User: What surface does this nanobody cover on its target, a DUF1508 domain-containing protein from Sphingobacterium?

Target: MGIFEITLTKYGEYQFQLIADNGQVILNSECYITKENCLNSIASIRRNAKDDTKIKCRAISGKLYFELTGDNGQIVGSGLKYESLASLINAIEFVRSFSETALINDRTL

Starting nanobody: QVQLVESGGGLVQAGGSLRLSCAASGSLTNVLYYGWYRQAPGKQRELVAAIFSSGILVYADSVKGRFTLSRDNAKNTVYLQMNSLKPEDTAVYYCNVKDEEEYWGQGTQVTVSS

Predicted starting complex, target first:
Amino acid sequence: MGIFEITLTKYGEYQFQLIADNGQVILNSECYITKENCLNSIASIRRNAKDDTKIKCRAISGKLYFELTGDNGQIVGSGLKYESLASLINAIEFVRSFSETALINDRTL
Amino acid sequence: QVQLVESGGGLVQAGGSLRLSCAASGSLTNVLYYGWYRQAPGKQRELVAAIFSSGILVYADSVKGRFTLSRDNAKNTVYLQMNSLKPEDTAVYYCNVKDEEEYWGQGTQVTVSS
């Protein structure tokens, strides 16, 4: 099970993380000036999590990454740096399996 | 037991093309990914490209746009089409497959002359 956790940066912008039950961060968001845009990106992830065309994987300097894109091609979330293909796959499968049903914990209220 | 048989390596001039093949023998179950790694002399082995069981592709930035990974599930074979080859692509290329276990080929040499 996963939770989208919304927080404020030290500059007052909104961001979220998708967090697994064990506290592991699976996905980091961009920063958003408004909470509305932050929530819209979460909604985009929920809609598109199983759409493999929205998942872009890269290998850069020996590290593995993935990004999720929205309907306009914009990045709506990014994975961490992964050391192995297996850990990258596990993170992507978490996003695919749990993003639609993940609850929102809005820590900015 | 799974064995990986690589072929298609060789010597080619810069700007040329090669197609590597990796055929897996034996029974693979619940494949997570097929991958190609390479190792140049004095360097660490690095990922070149991988294809997940889902069909999601990963490319190293250094080869994206020039290399294309594909697979033929009927033959348990993956192919690496390498176009626009550069001298810095010179390396031993290793096929890698993971299911419950991780398997590696013996490697095939690719040499790109200037």

Model: It covers a hydrophobic helical patch and a neighboring strand. On the helix, target L85, L88 and I89 meet a cluster formed by binder Y33, L47, A50 and F52. Target D52 and strand residues between I55 and I60 meet binder I56, V58, Y59 and D61. Numbering is sequential along each chain, with no antibody scheme applied. All structures and binding effects here are computed, and none has been checked by experiment.

User: What does Y33L do in the binder's CDR1?

Model: Y33 rests against target L85 and I89. With leucine, predicted binding is far weaker, so the starting design remains the current lead. The mutant cannot be placed reliably, which suggests that hydrophobicity alone does not substitute for the ring.

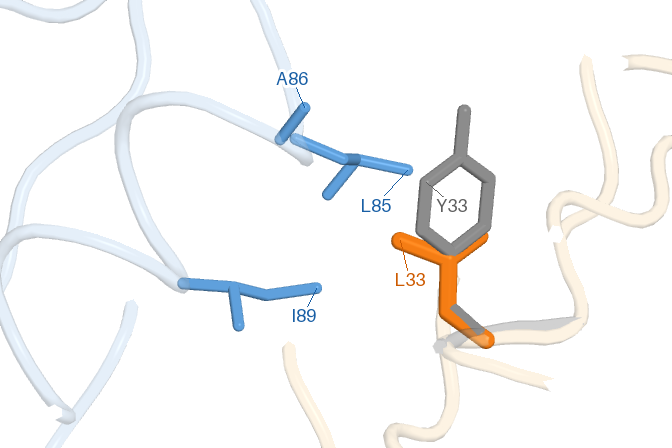
Binder Y33L, overlaid on the earlier pose, with the old side chain gray, the new one orange, and target L85, A86 and I89 blue. Throughout, dashed lines are the polar contacts of just the one model drawn; the discussion ignores those that don't recur across predictions.

User: And F52Y in CDR2?

Model: F52 touches target L85, L88 and I89. Adding a hydroxyl makes predicted binding much weaker. No dependable pose emerges, but burying a polar group among these aliphatic side chains would probably be costly.

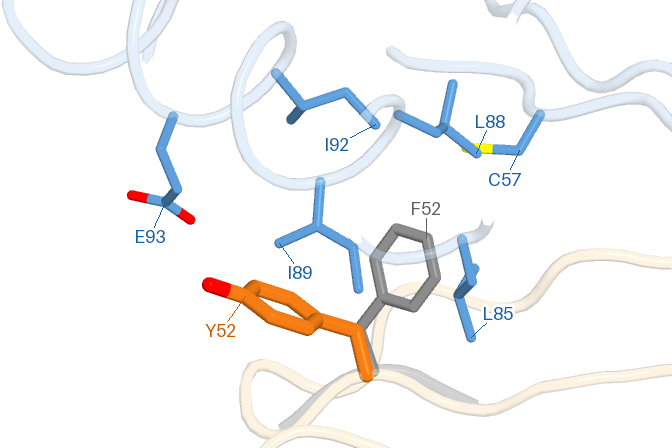
Binder F52Y with target L85, L88, I89 and I92.

User: What about Y33I?

Model: This swaps the ring lying on target L85 and I89 for a beta-branched side chain, and predicted binding is far weaker. The binder's placement is uncertain. Like leucine, isoleucine may lack the reach and flat face this spot needs.

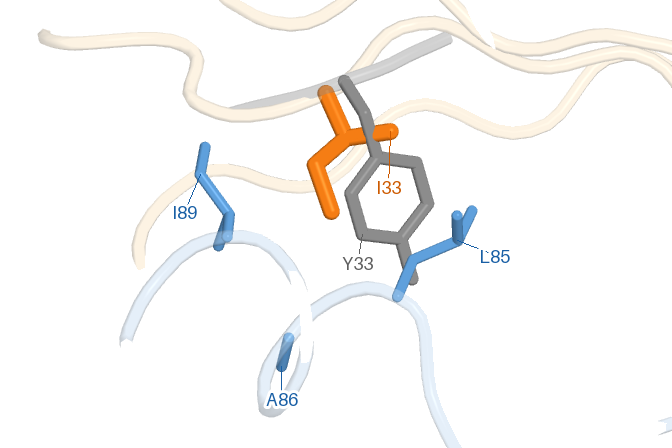
Binder Y33I beside target L85, A86 and I89.

User: How does I56H fare?

Model: I56, in CDR2, lies against target D52 and I55. The mutant has much weaker predicted binding and no trustworthy pose. A polar ring plausibly fits poorly where isoleucine supplies nonpolar packing.

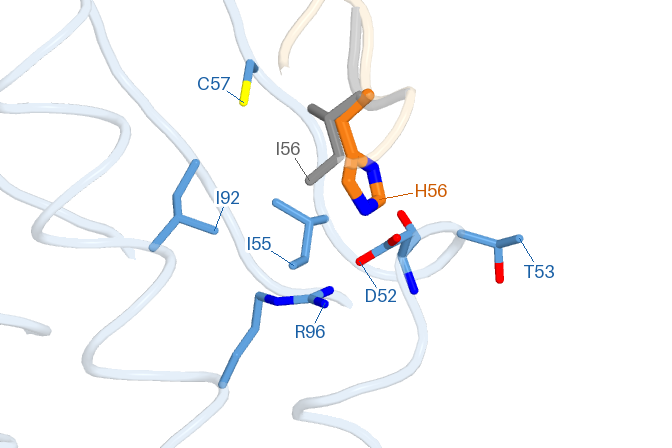
Binder I56H, overlaid on the earlier pose, with target D52, I55 and C57.

User: What happens with S54L?

Model: S54, also in CDR2, only grazes target D52. Predicted binding is about the same, and the replacement is not kept. Leucine reaches target R96 and binder F52 gains target I92, while binder Y33 loses target I89, so the changes may cancel.

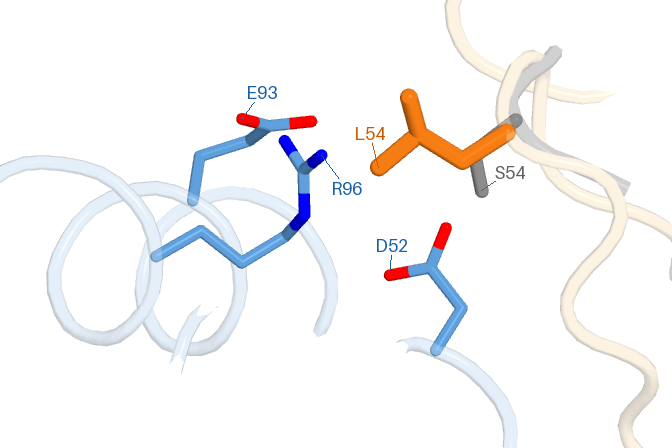
Binder S54L with target D52, E93 and R96.

User: And Y33M?

Model: A flexible chain replaces the tyrosine that contacts target L85 and I89. Predicted binding comes out far weaker, with no well-defined arrangement of the complex. Flexibility apparently cannot make up for the lost ring or its hydroxyl.

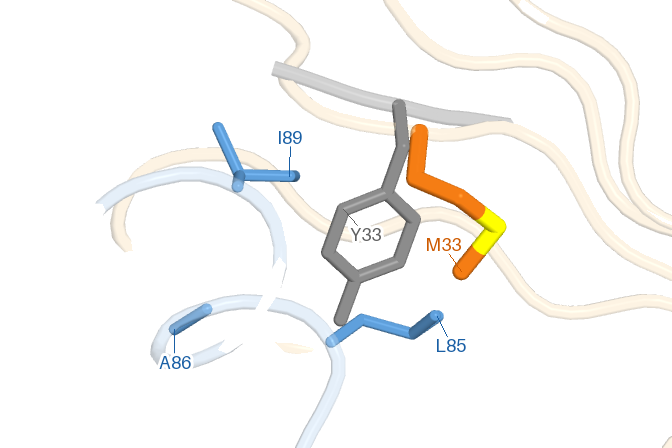
Binder Y33M near target L85, A86 and I89.

User: What does A50I do?

Model: A50, in CDR2, puts its methyl group against target L85. Enlarging it leaves predicted binding much weaker. There is no reliable pose to inspect, but isoleucine may crowd the space that target L85 occupies.

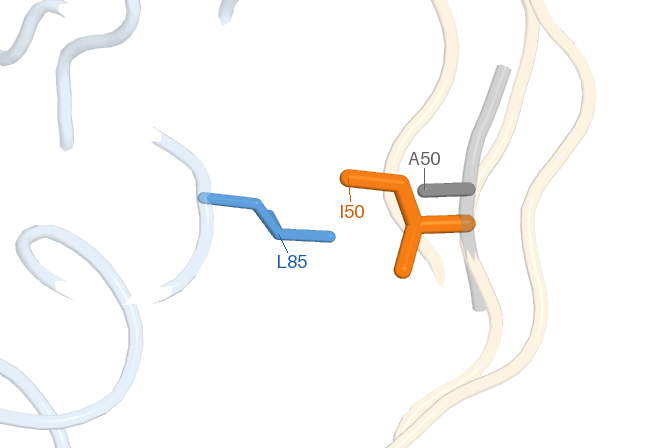
Binder A50I with target L85.

User: How about F52L?

Model: The phenylalanine spans target L85, L88 and I89. Predicted binding is stronger with leucine, and this mutant becomes the current lead. L52 retains only target I89, so the contacts alone do not explain the gain. Perhaps a smaller, still nonpolar side chain lets the surrounding interface settle more comfortably.

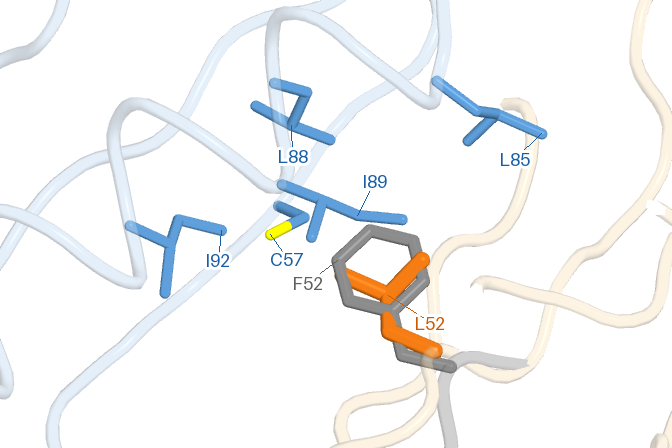
Binder F52L with target L85, L88, I89 and I92.

User: What about S54Y together with K98Y?

Model: In the current lead, S54 brushes target D52, E93 and R96, while K98 in CDR3 rests on target A86. The pair gives weaker predicted binding and is dropped. Y54 hydrogen-bonds to target E93 and packs against it and R96, and binder L32 gains target I89, but Y98 hardly reaches A86. Losing the lysine may outweigh the gains, though the two effects cannot be separated.

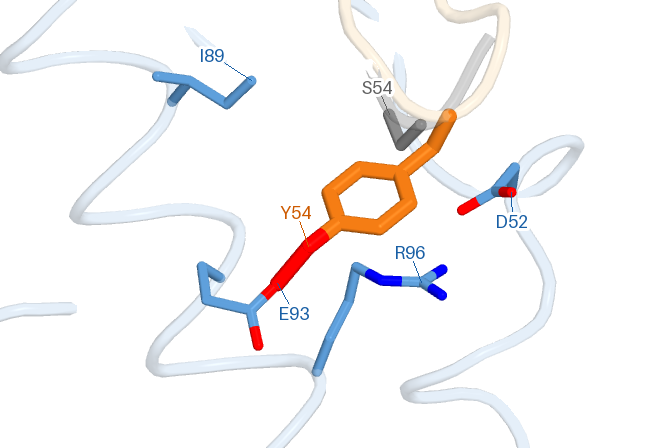
Binder S54Y with target D52, I89, E93 and R96.

User: And Y59D?

Model: Y59, in CDR2, now only skims target C57, R58 and A59. Aspartate makes predicted binding stronger and joins F52L in the current lead. Its backbone hydrogen-bonds to the backbones of target C57 and A59. The benefit therefore seems to come from closer pairing with the strand, with no salt bridge from the new charge.

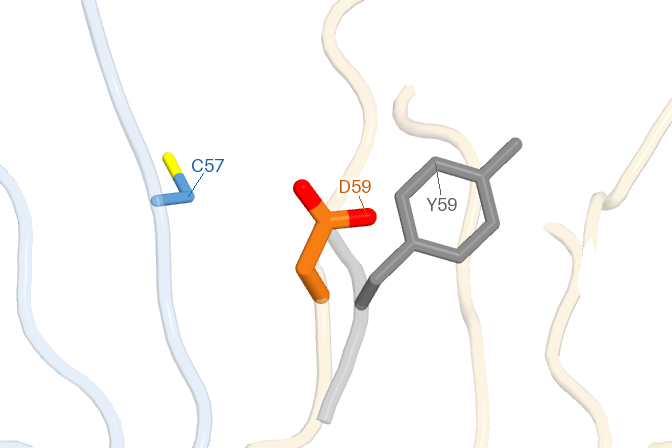
Binder Y59D beside target C57.

User: What do L52T and L57F do together?

Model: L52 contacts target I89, and L57 lightly brushes target C57. Predicted binding is far weaker, so neither replacement is kept. T52 still meets I89, while F57 has no consistent target partner. Binder L32 and L47 gain contacts, but binder I56 loses target I55 and C57, and binder V58 loses target R58. The hold on the strand appears to shift, and either replacement could be responsible.

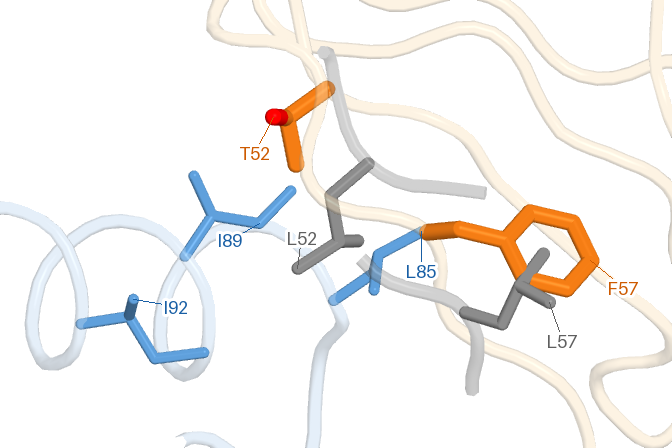
Binder L52T and L57F with target L85, I89 and I92.

User: How does V58L compare?

Model: V58, in CDR2, sits against target C57 and R58. With leucine, predicted binding is weaker than for the current lead. Both contacts persist, but binder D59 loses its backbone bonds to target C57 and A59, and binder D61 loses target I60. The longer side chain may prop the strands apart.

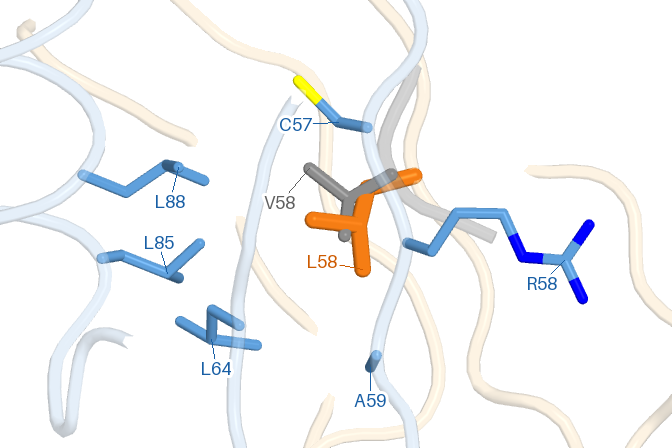
Binder V58L with target C57, R58, A59, L85 and L88.

User: What about S53G with D59P?

Model: S53 has no consistent target contact, and D59 pairs with the backbones of target C57 and A59. Predicted binding is stronger, and both replacements enter the current lead. G53 still has no steady partner. P59, which lacks an amide hydrogen, keeps only the bond to A59, while binder V58 now also reaches target L85 and L88. Proline may stiffen the strand and glycine may ease the CDR2 turn, but neither is tested alone here.

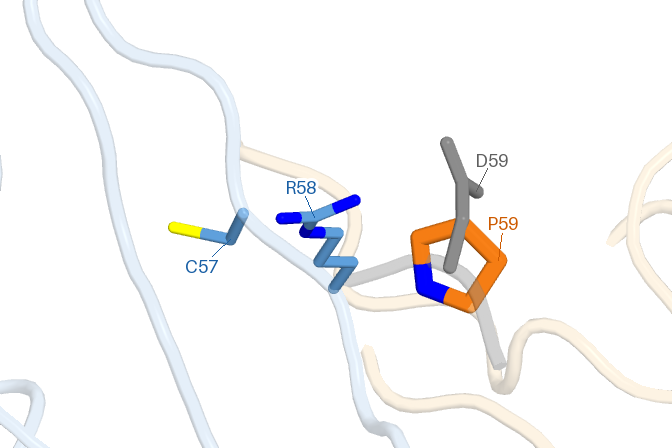
Binder D59P with target C57 and R58.

User: And I56H combined with P59L?

Model: I56 touches target D52, I55 and C57, and P59 bonds to the backbone of target A59. This mutant's predicted binding is far weaker. H56 keeps those contacts and adds a hydrogen bond to the D52 backbone, and binder D61 gains a salt bridge with target R58. However, L59 scarcely meets A59, and binder V58 loses target R58, L85 and L88. The new polar contacts apparently cannot repay the lost pairing and packing.

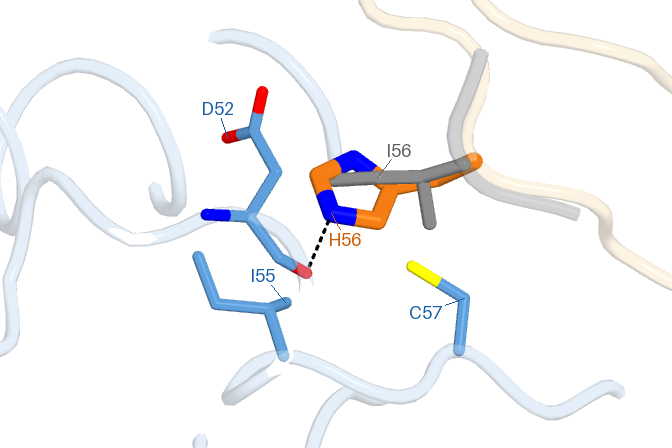
Binder I56H with target D52, I55 and C57.

User: What does P59Y do?

Model: It restores the original tyrosine where proline bonds to target A59. Predicted binding is weaker, so proline stays. The backbone bond survives and binder D61 gains the salt bridge to target R58, but binder V58 loses target L85 and L88. Since G53 is unchanged, this suggests that proline itself helps position V58 against the helix.

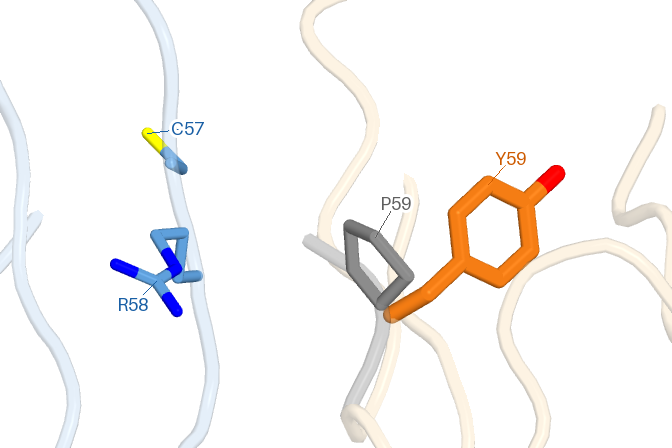
Binder P59Y with target C57 and R58.

User: How about Y33V?

Model: Y33 still covers target L85 and I89 in the current lead. Valine gives much weaker predicted binding. It touches only L85, and is probably too short to bridge both helix residues.

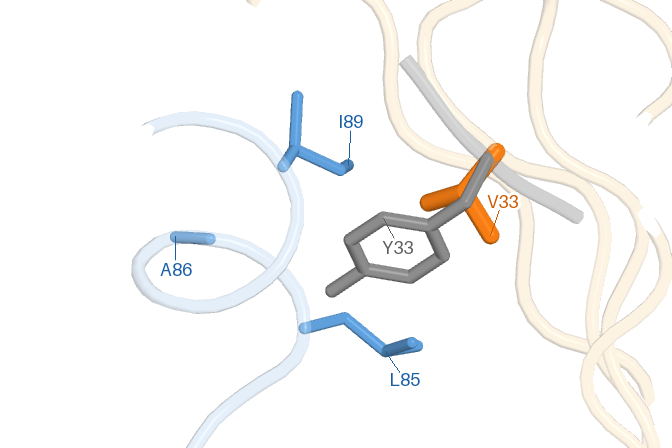
Binder Y33V with target L85, A86 and I89.

User: And V58F?

Model: V58 nestles among target C57, R58, L85 and L88. Predicted binding becomes far weaker, and the mutant finds no convincing pose. As with leucine, the likely problem is too much bulk between strand and helix.

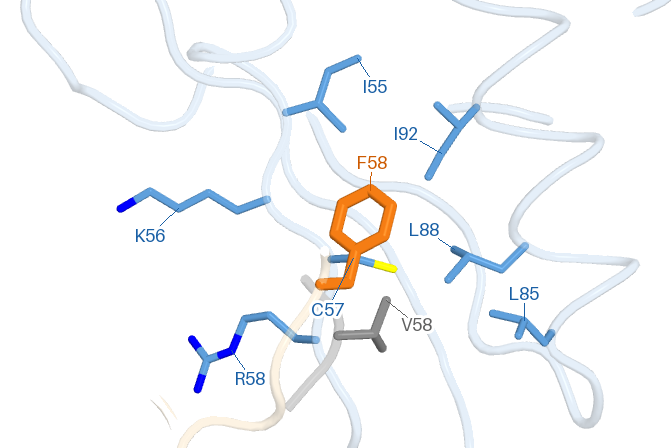
Binder V58F with target C57, R58, L85 and L88.

User: Which design is best overall?

Model: The one carrying F52L, S53G and Y59P, with position 59 reached by way of aspartate. Its predicted binding is far stronger than the starting nanobody's, and its interface is modeled with confidence.

Final nanobody: QVQLVESGGGLVQAGGSLRLSCAASGSLTNVLYYGWYRQAPGKQRELVAAILGSGILVPADSVKGRFTLSRDNAKNTVYLQMNSLKPEDTAVYYCNVKDEEEYWGQGTQVTVSS

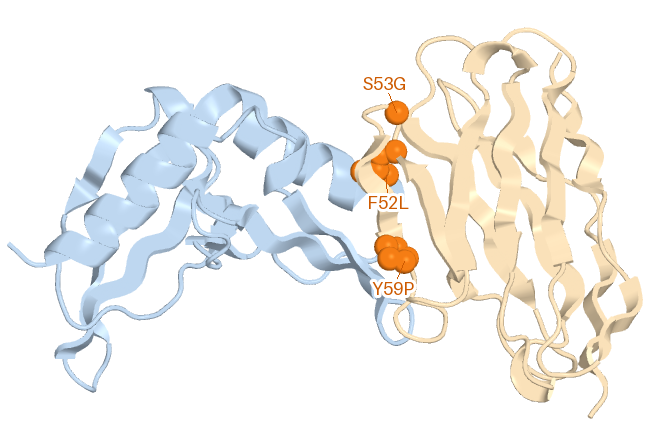
The whole final complex, with the target pale blue, the binder pale orange, and side chains that differ from the start as orange spheres.

User: What does this target want from a binder?

Model: The predictions favor closely fitted nonpolar packing on the helix together with backbone pairing along the strand. At the helix, they favor tyrosine at binder position 33 across target L85 and I89, a small alanine at 50, and leucine at 52 against target I89. Binder L47 also covers L85, though it is never varied.

Along the strand, they favor isoleucine at binder position 56, a compact valine at 58 that reaches both strand and helix, and proline at 59, accompanied by glycine at 53. Binder P59 and D61 both pair with the backbone of target A59.

They disfavor aliphatic substitutes for binder Y33, extra bulk at 50 or 58, aromatic rings at 52, especially tyrosine, and histidine at 56. Larger residues at 54 show no clear benefit. Added hydrogen bonds or salt bridges appear to be a poor trade when they come with the loss of strand pairing or of the packing around binder V58.